The target is phosphoheptose isomerase from a Chloroflexota bacterium, and the sequence shown may be only one domain of it. In bacteria, this enzyme makes a heptose phosphate used to build cell-surface sugars.

Target sequence: MSAPELAGHLERLGRRLEMLRAESVEPMATAIEAAWRRNASMFVAGNGGSAATALHFATDLCKTTLSRDSQFPRIKAIALSANVGLLTAWSNDESFDQVFAEQLRNLACDGDLVILISTSGDSSNLLATAAIAKDLGVHSVAIAPQDSMLSGMVDITVGVEAESPQIAEDLHLAICHAVTTYMQAVLADR

The site combines two loop stretches, Ser120 to Ser123 and Gln146 to Ser148, with helical residues that include Asp97, Arg105, Ser124 to Asp135 and Met149 to Met153. It offers acidic groups, exposed backbone and a greasy patch around Leu127, Met149 and Met153.

The binder is a 63-residue miniprotein.

Starting binder sequence: MRRRLSPEVRRAARRIARSGRPFSAEDEAALAIAGKRAYRARGLRMRRRDFERMLAQVEEEYL

Folding the sequences together gives this model.
Amino acid sequence: MSAPELAGHLERLGRRLEMLRAESVEPMATAIEAAWRRNASMFVAGNGGSAATALHFATDLCKTTLSRDSQFPRIKAIALSANVGLLTAWSNDESFDQVFAEQLRNLACDGDLVILISTSGDSSNLLATAAIAKDLGVHSVAIAPQDSMLSGMVDITVGVEAESPQIAEDLHLAICHAVTTYMQAVLADR
Amino acid sequence: MRRRLSPEVRRAARRIARSGRPFSAEDEAALAIAGKRAYRARGLRMRRRDFERMLAQVEEEYL
């Protein structure tokens, strides 16, 4: 017999997955496809479990979307959680608020895309990144609660509401995999 | 009832107003972070509508 906590978590996740509609994800998928067609760079950022999701998604965008017949052009994706030197330097010397935004200042160009992943929708370093994206002409997408500070600062929000951070994180990865599957098809059909 | 802006938000708003520069995205981020911190100190999460209301009030009263 499984513990009630295990069954309860899986049941809640199942219900949230059923409520998630492809139409809610389409604006993010379209933004990523458009960025790829512009040959733009794409940046992905998040904290904690969402830092791991950002790494995973950047890997999928760069590599998983490829096939033997569709090697170019490729998606240029970078997870801003990957460079521990930059994370620790900015955090130690200034503040953790700056750890992602300052990387956009170094790397991003007008027309690039940033994807922000947040269970709370109010992480200070993601709010700062959304603001700097505006200054740089970088398009922005959030996977976050629809009624959040972050959703008010980005161009596109894929709204995720969940009973716990863990369920939200599972939904975030499901969304990222759906977009990966979509972009895999796009690249194959180019 | 009109909500009183937190001390943290008021300090940020005064600094922005005294700068003499046009309101920037960095100013918006500074206000967002100040507002977020004020709500979290009370055990609350600032929602999108509260954030938008805060920005409108700062614009009206300081800018």

Its second helix carried Ala25, Glu26, Glu28, Ile33, Lys36, Arg37 and Arg40 to the target. A loop followed with Arg45, Met46 and Arg47, and then a third helix with Arg48 and Phe51. Structures and binding effects alike are model estimates, not laboratory measurements. Each trial altered the parent, the best design so far, and a variant became the new parent only if it was predicted to bind better.

The first trial combined p.Lys36Met/Asp50Glu/Phe51Lys. Lys36, on helix 2, hydrogen-bonded to the target's Ser124 and to the backbone of its Asp122, and also lay against Met149. Phe51, on helix 3, rested on Met149 and Met153, while Asp50 had no steady contact. Predicted binding verdict for the three mutations in the binder: much worsened. The model settled on no reliable arrangement, so new contacts cannot be read. Lysine's charge probably sat poorly beside the two methionines.

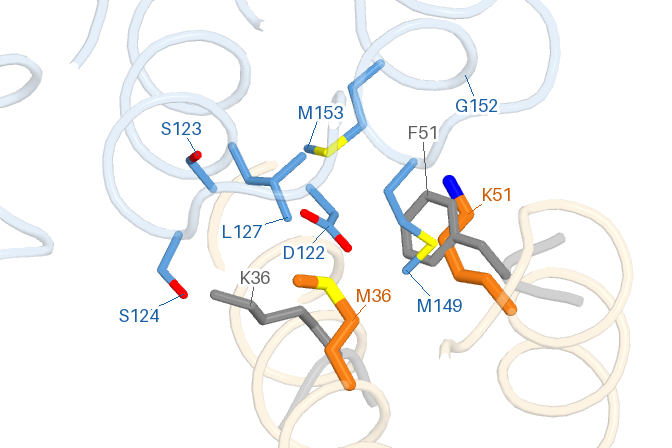
Close-up of p.Lys36Met and p.Phe51Lys near the target's Asp122, Ser124, Met149 and Met153, with the old side chains gray, the new ones orange and the target's residues blue. These views use one predicted model apiece and draw its polar contacts as dashes; some don't hold up in repeat predictions, and the text doesn't count them.

The second trial was p.Ala29Tyr/Arg45Glu/Arg48Ala. Ala29 made only light contact with the target's Ala128 and Ala131, and Arg45 lay against Ser120. Arg48 covered Asp147, Ser148, Ser151 and Gly152, and its backbone hydrogen-bonded to Asp147. This variant was predicted to show far weaker binding than the parent. Its pose was too uncertain to give contacts. Alanine at 48 is small and uncharged, so lost coverage is a likely factor.

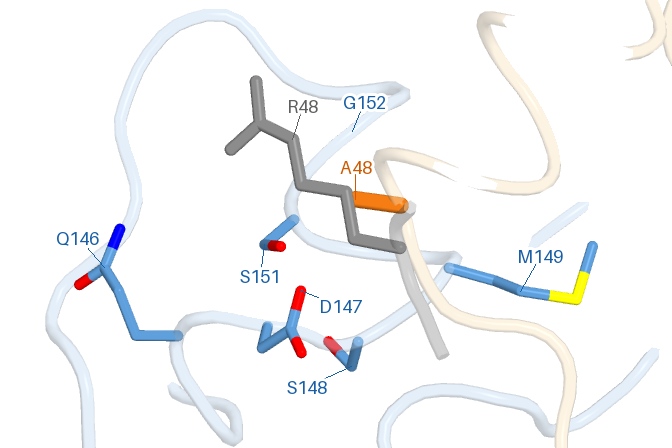
Close-up of p.Arg48Ala near the target's Asp147, Ser148, Ser151 and Gly152.

The third trial was p.Ile33Glu/Arg45Gly/Arg47Asp. Ile33, on helix 2, packed against the target's Asp97 and Ser124; the loop's Arg45 and Arg47 met Ser120 and Asp147. With these mutations in place, predicted binding fell sharply, again without a dependable pose. Two new acids facing a site rich in aspartate probably invited repulsion.

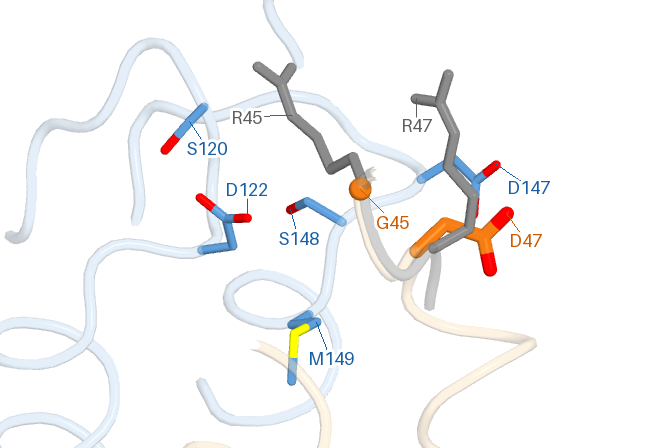
Close-up of p.Arg45Gly and p.Arg47Asp near the target's Ser120, Asp122 and Asp147, with the variant laid onto the earlier design's pose.

Next came p.Arg45Lys/Arg53Ala. Arg45 packed on the target's Ser120, and Arg53, on helix 3, had no steady contact. The pair and its expected consequence for complex formation: a plain loss. Yet Lys45 hydrogen-bonded to the backbone of Ser120, and the binder's Arg47 gained a salt bridge with Asp147. The contacts do not explain the loss.

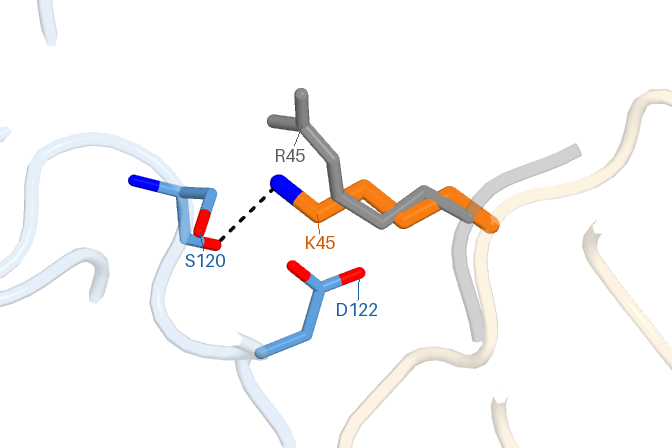
Close-up of p.Arg45Lys near the target's Ser120 and Asp122.

The fifth trial was p.Ala32Val/Arg40Gln/Arg45Tyr. Ala32, on helix 2, lightly met the target's Leu127, Met149 and Met153; Arg40 formed a salt bridge with Asp122; Arg45 lay on Ser120. Predicted binding verdict: much worsened, with no trustworthy pose. Glutamine, being neutral, could not have kept the salt bridge, but the contributions cannot be separated.

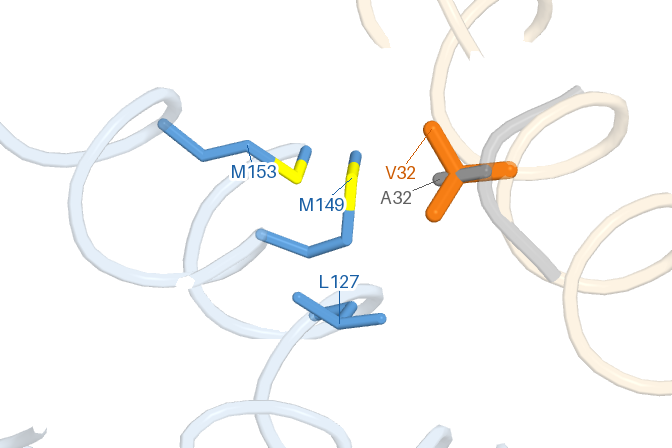
Close-up of p.Ala32Val near the target's Leu127, Met149 and Met153.

The sixth trial was p.Ala29Ile/Ile33Phe/Lys36Asn, all on helix 2. The old residues touched Ala128 and Ala131, Asp97 and Ser124, and Asp122, Ser124 and Met149, respectively. The variant was expected to show far weaker binding than the parent. Ile29 packed on the target's Ala128, Ala131 and Ile132, and Phe33 kept its predecessor's contacts. Asn36 still bonded to the backbone of Asp122 but lost Ser124, perhaps because asparagine is shorter. Elsewhere, Arg45 gained a salt bridge with Asp122 while Arg37 lost its own with Asp97.

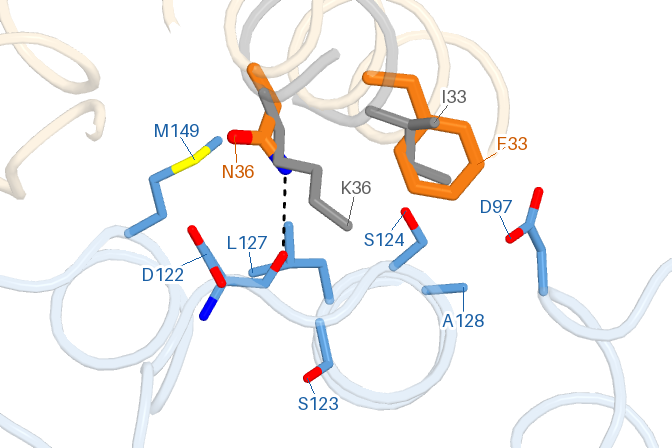
Close-up of p.Ile33Phe and p.Lys36Asn near the target's Asp97, Asp122, Ser124 and Met149.

Then came p.Arg45Gln/Arg48Gln, replacing the arginines over Ser120 and over the stretch from Asp147 to Gly152. With both in place, predicted binding fell sharply. Gln45 hydrogen-bonded to the backbone of the target's Ser120. Gln48 kept the backbone bond to Asp147, gained one to Ser151 and packed only on Gly152. Arg47 also gained a salt bridge with Asp147. Glutamine's smaller, neutral side chain probably covered this region less well.

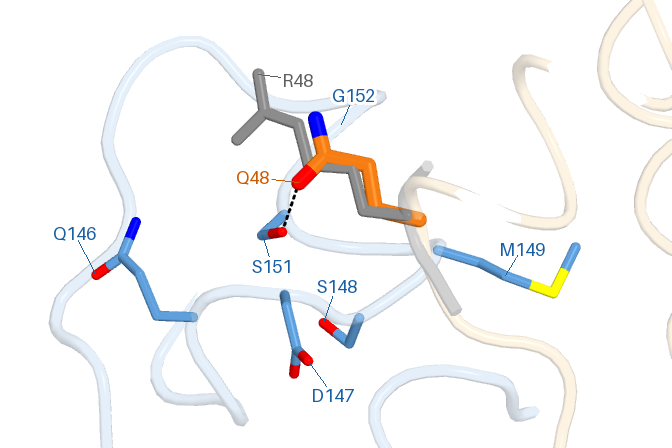
Close-up of p.Arg48Gln near the target's Asp147, Ser148, Ser151 and Gly152.

The eighth trial was p.Ala32Tyr/Lys36Arg/Arg48Asn. Ala32 brushed the target's Leu127 and methionines, Lys36 held Asp122 and Ser124, and Arg48 spanned Asp147 to Gly152. Expected consequence for complex formation: a large loss, with no clear pose. Tyrosine is far bulkier than alanine and may not have fitted.

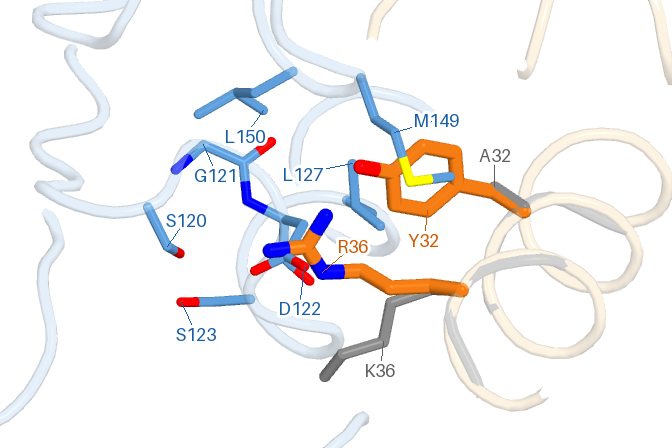
Close-up of p.Ala32Tyr and p.Lys36Arg near the target's Asp122, Leu127 and Met149, with the variant laid onto the earlier design's pose.

The ninth trial was p.Glu28Tyr/Lys36Ile. Glu28, on helix 2, formed a salt bridge with the target's Lys134 and packed on Met153; Lys36 had its usual bonds to Asp122 and Ser124. Predicted binding verdict: much worsened. Tyr28 kept only Met153, and Ile36 packed on Asp122 and Met149 but, lacking a polar group, made no hydrogen bonds. Arg47 gained a salt bridge with Asp147, while Arg45 lost Ser120 and Arg48 lost its backbone bond to Asp147 and its packing on Ser151.

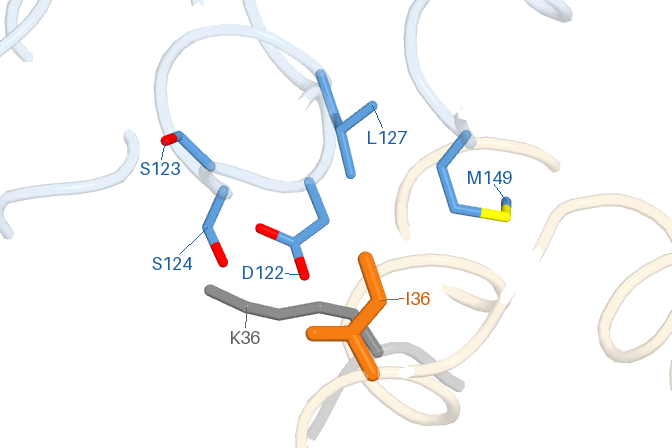
Close-up of p.Lys36Ile near the target's Asp122, Ser124 and Met149.

The tenth trial was p.Ala25Gly/Arg47Ser. Ala25, near the start of helix 2, packed on the target's Ala131 and Asp135, and the loop's Arg47 packed on Asp147. This variant was predicted to show stronger binding than the parent. The backbones of Gly25 and Glu26 now hydrogen-bonded to Asp135, while Ser47 made only glancing contact around Asp147. Glycine's lack of a side chain may have let the backbone come closer. Both mutations were carried forward.

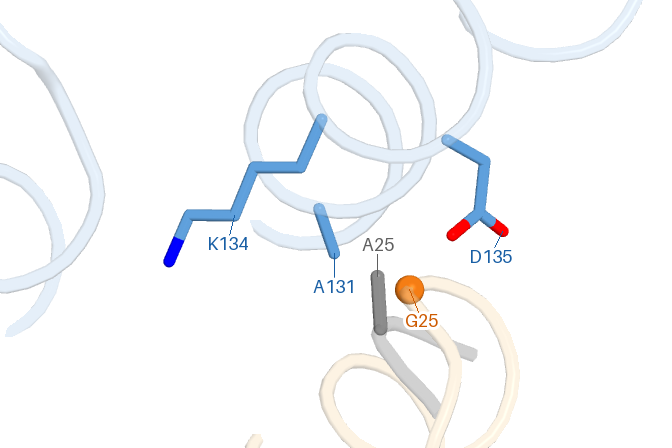
Close-up of p.Ala25Gly near the target's Ala131, Lys134 and Asp135.

On this new parent came p.Lys36Val/Arg48Ile/Phe51Ile. Lys36 and Phe51 had their earlier contacts, and Arg48 now also hydrogen-bonded to the backbone of the target's Ser151. With the three in place, predicted binding fell sharply and no firm pose emerged. Valine and isoleucine cannot replace the side-chain hydrogen bonds of Lys36 and Arg48.

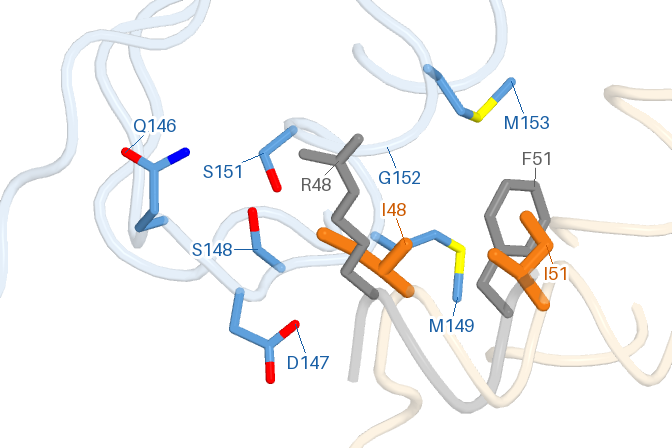
Close-up of p.Arg48Ile and p.Phe51Ile near the target's Asp147, Met149, Ser151 and Met153.

The twelfth trial was p.Lys36Met/Met46Leu/Phe51Arg. Lys36 bonded to Asp122 and Ser124, the loop's Met46 lay on the target's Met149, and Phe51 on Met149 and Met153. Expected consequence for complex formation: a large loss, with the pose unresolved. Arginine, like lysine earlier, brought charge to a greasy spot.

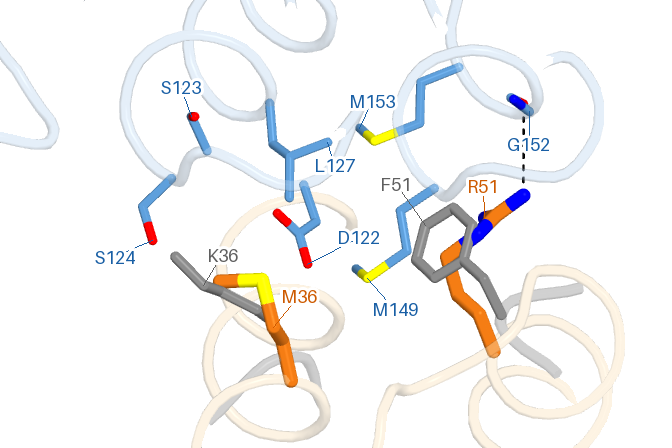
Close-up of p.Lys36Met and p.Phe51Arg near the target's Asp122, Ser124, Met149 and Met153.

Next was p.Arg40Lys/Arg45Lys, which kept both positive charges. Arg40 had its salt bridge with the target's Asp122, and Arg45 packed on Ser120. Predicted binding verdict: steady. Lys40 lost steady contact, whereas Lys45 hydrogen-bonded to the backbone of Ser120, which may have compensated. The parent was kept.

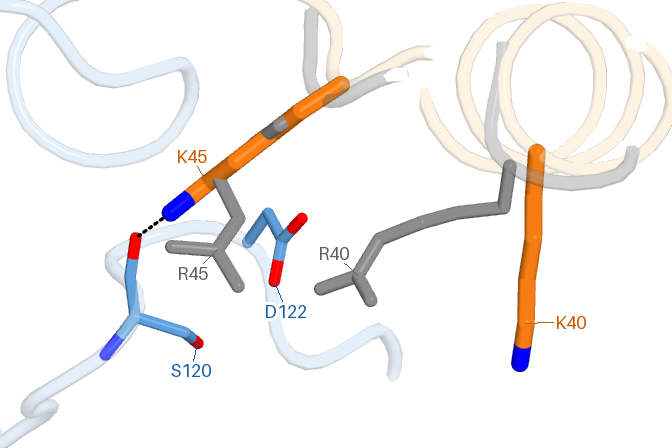
Close-up of p.Arg40Lys and p.Arg45Lys near the target's Ser120 and Asp122.

The fourteenth trial was p.Arg40Ile/Arg49Ser/Phe51Gln. Arg40 paired with Asp122, Arg49 on helix 3 grazed Asp147, and Phe51 covered the two methionines. The variant was predicted to show far weaker binding than the parent. Ile40, being uncharged, lost the salt bridge; Ser49 still grazed Asp147, and Gln51 still touched both methionines. Arg45 lost Ser120, and Arg48 its bond to the backbone of Ser151.

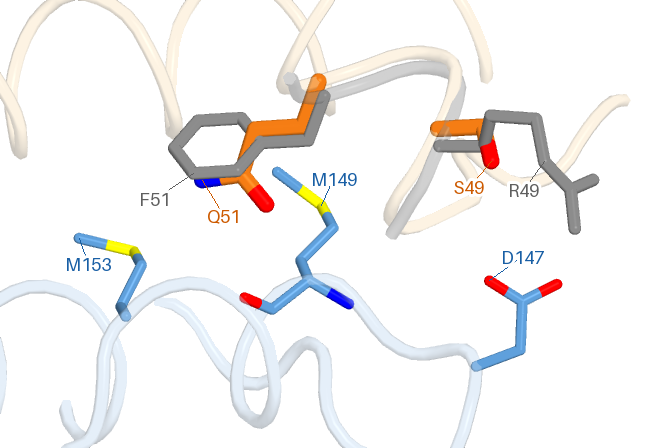
Close-up of p.Arg49Ser and p.Phe51Gln near the target's Asp147, Met149 and Met153.

Then came p.Ala12Val/Asp50Glu/Phe51Trp. Ala12, on helix 1, and Asp50 had no steady contact; Phe51 lay on Met149 and Met153. With these in place, predicted binding rose. Trp51 kept both methionines and added the target's Gly152, plausibly because its aromatic surface is larger. Val12 and Glu50 still touched nothing steadily, while Glu28 gained packing on Ala131. All three mutations were carried forward.

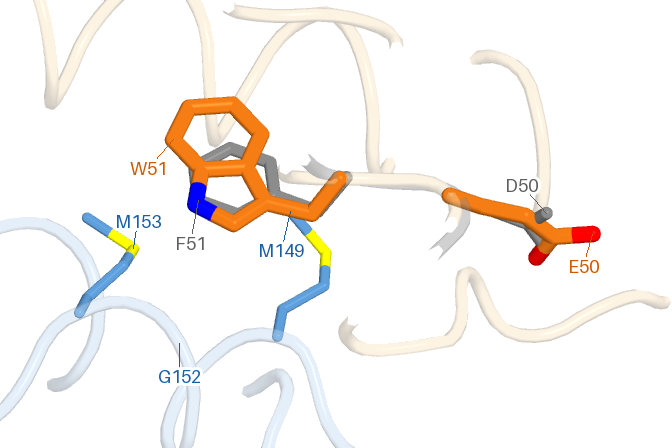
Close-up of p.Asp50Glu and p.Phe51Trp near the target's Met149, Gly152 and Met153.

On that parent came p.Glu28Gln/Ile33Met/Lys36Arg. Glu28 packed on Ala131, Lys134 and Met153 and paired with Lys134; Ile33 met Asp97 and Ser124; Lys36 bonded to Asp122 and Ser124. Expected consequence for complex formation: a plain loss. Neutral Gln28 could not keep the salt bridge. Met33 shifted to Ser124, Leu127 and Ala128, and Arg36 held Asp122 by both a backbone hydrogen bond and a salt bridge. Arg37 lost Asp97, Ala29 lost Ala128 and Ala32 lost Leu127.

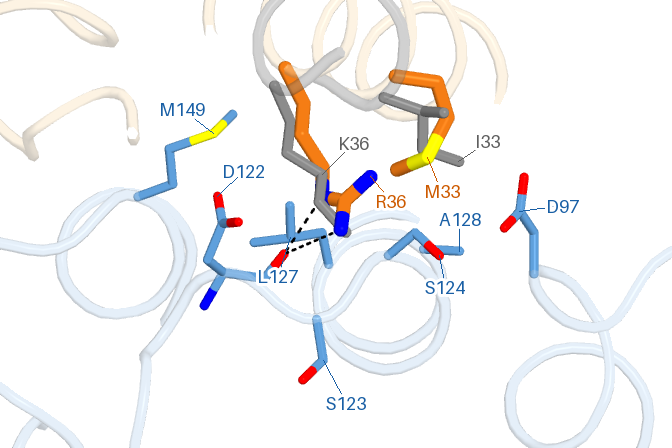
Close-up of p.Ile33Met and p.Lys36Arg near the target's Asp97, Asp122, Ser124 and Leu127.

The next trial was p.Arg3Gln/Glu28Met/Arg45Lys. Arg3, in a loop, touched nothing steadily; Glu28 had its salt bridge and packing; Arg45 lay on Ser120 and Asp122. Predicted binding verdict: steady. Met28 lost the salt bridge but still packed on the target's Ala131 and Met153, perhaps helped by its greasy side chain. Lys45 bonded to the backbone of Ser120 and stayed against Asp122. The parent was kept.

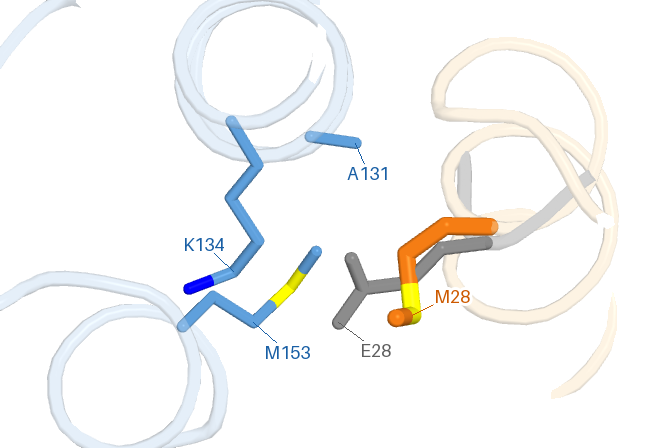
Close-up of p.Glu28Met near the target's Ala131, Lys134 and Met153.

Then came p.Ser24Arg/Ala32Tyr/Lys36Asn. Ser24, in the loop before helix 2, grazed Asp135; Ala32 packed on Leu127 and Met153; Lys36 bonded to Asp122 and Ser124. This variant was expected to show far weaker binding than the parent, and it gave no dependable pose. Tyrosine's bulk at 32 is again a possible cause.

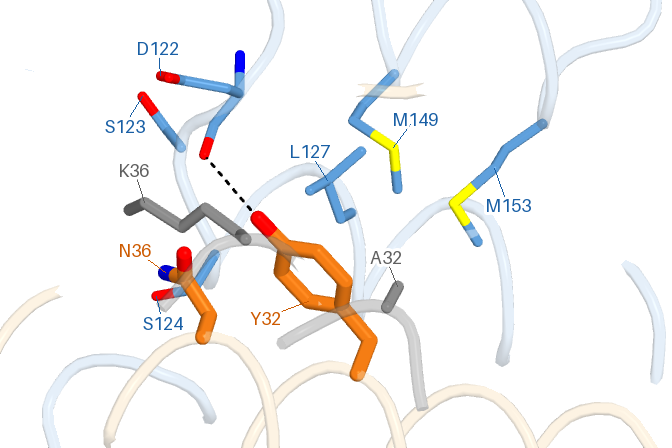
Close-up of p.Ala32Tyr and p.Lys36Asn near the target's Asp122, Ser124, Leu127 and Met153.

That was the last trial. The overall best was the parent from the fifteenth, carrying p.Ala12Val/Ala25Gly/Arg47Ser/Asp50Glu/Phe51Trp, and it was predicted to bind far better than the starting design.

Final binder sequence: MRRRLSPEVRRVARRIARSGRPFSGEDEAALAIAGKRAYRARGLRMSRREWERMLAQVEEEYL

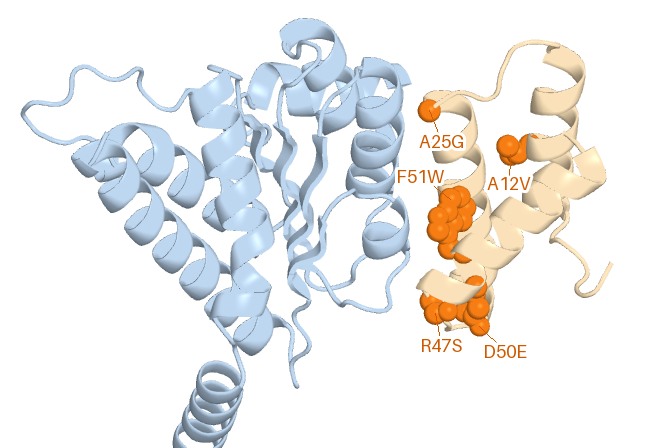
The whole final complex, with the target pale blue, the binder pale orange and the side chains that differ from the start shown as orange spheres.

The predictions favor a binder that meets this target with three kinds of surface. At 36, they favor lysine, which reaches Ser124 and the backbone of Asp122: every replacement tried scored worse, even arginine, though always alongside other mutations. At 48, they favor arginine over the stretch from Asp147 to Gly152; alanine, glutamine, asparagine and isoleucine all came with large losses, again in combinations. At 51, they favor a broad aromatic against Met149 and Met153. Tryptophan appeared in a gain, while lysine, arginine, glutamine and isoleucine appeared only in losses.

Small residues seem to suit the helix 2 face at 25, 29 and 32. Glycine at 25 accompanied a gain, and larger side chains at 29 and 32 accompanied large losses. Isoleucine at 33 also looks worth keeping, since glutamate, phenylalanine and methionine all came with losses. Other positions look more forgiving: lysine at 40 and 45 together cost nothing in the predictions, and methionine at 28 was tolerated. What to avoid, on this evidence, is added acid near the target's aspartates, charge against its methionines and bulk where helix 2 sits close. Because no mutation was tested alone, each lesson is a lead to check, not a settled rule.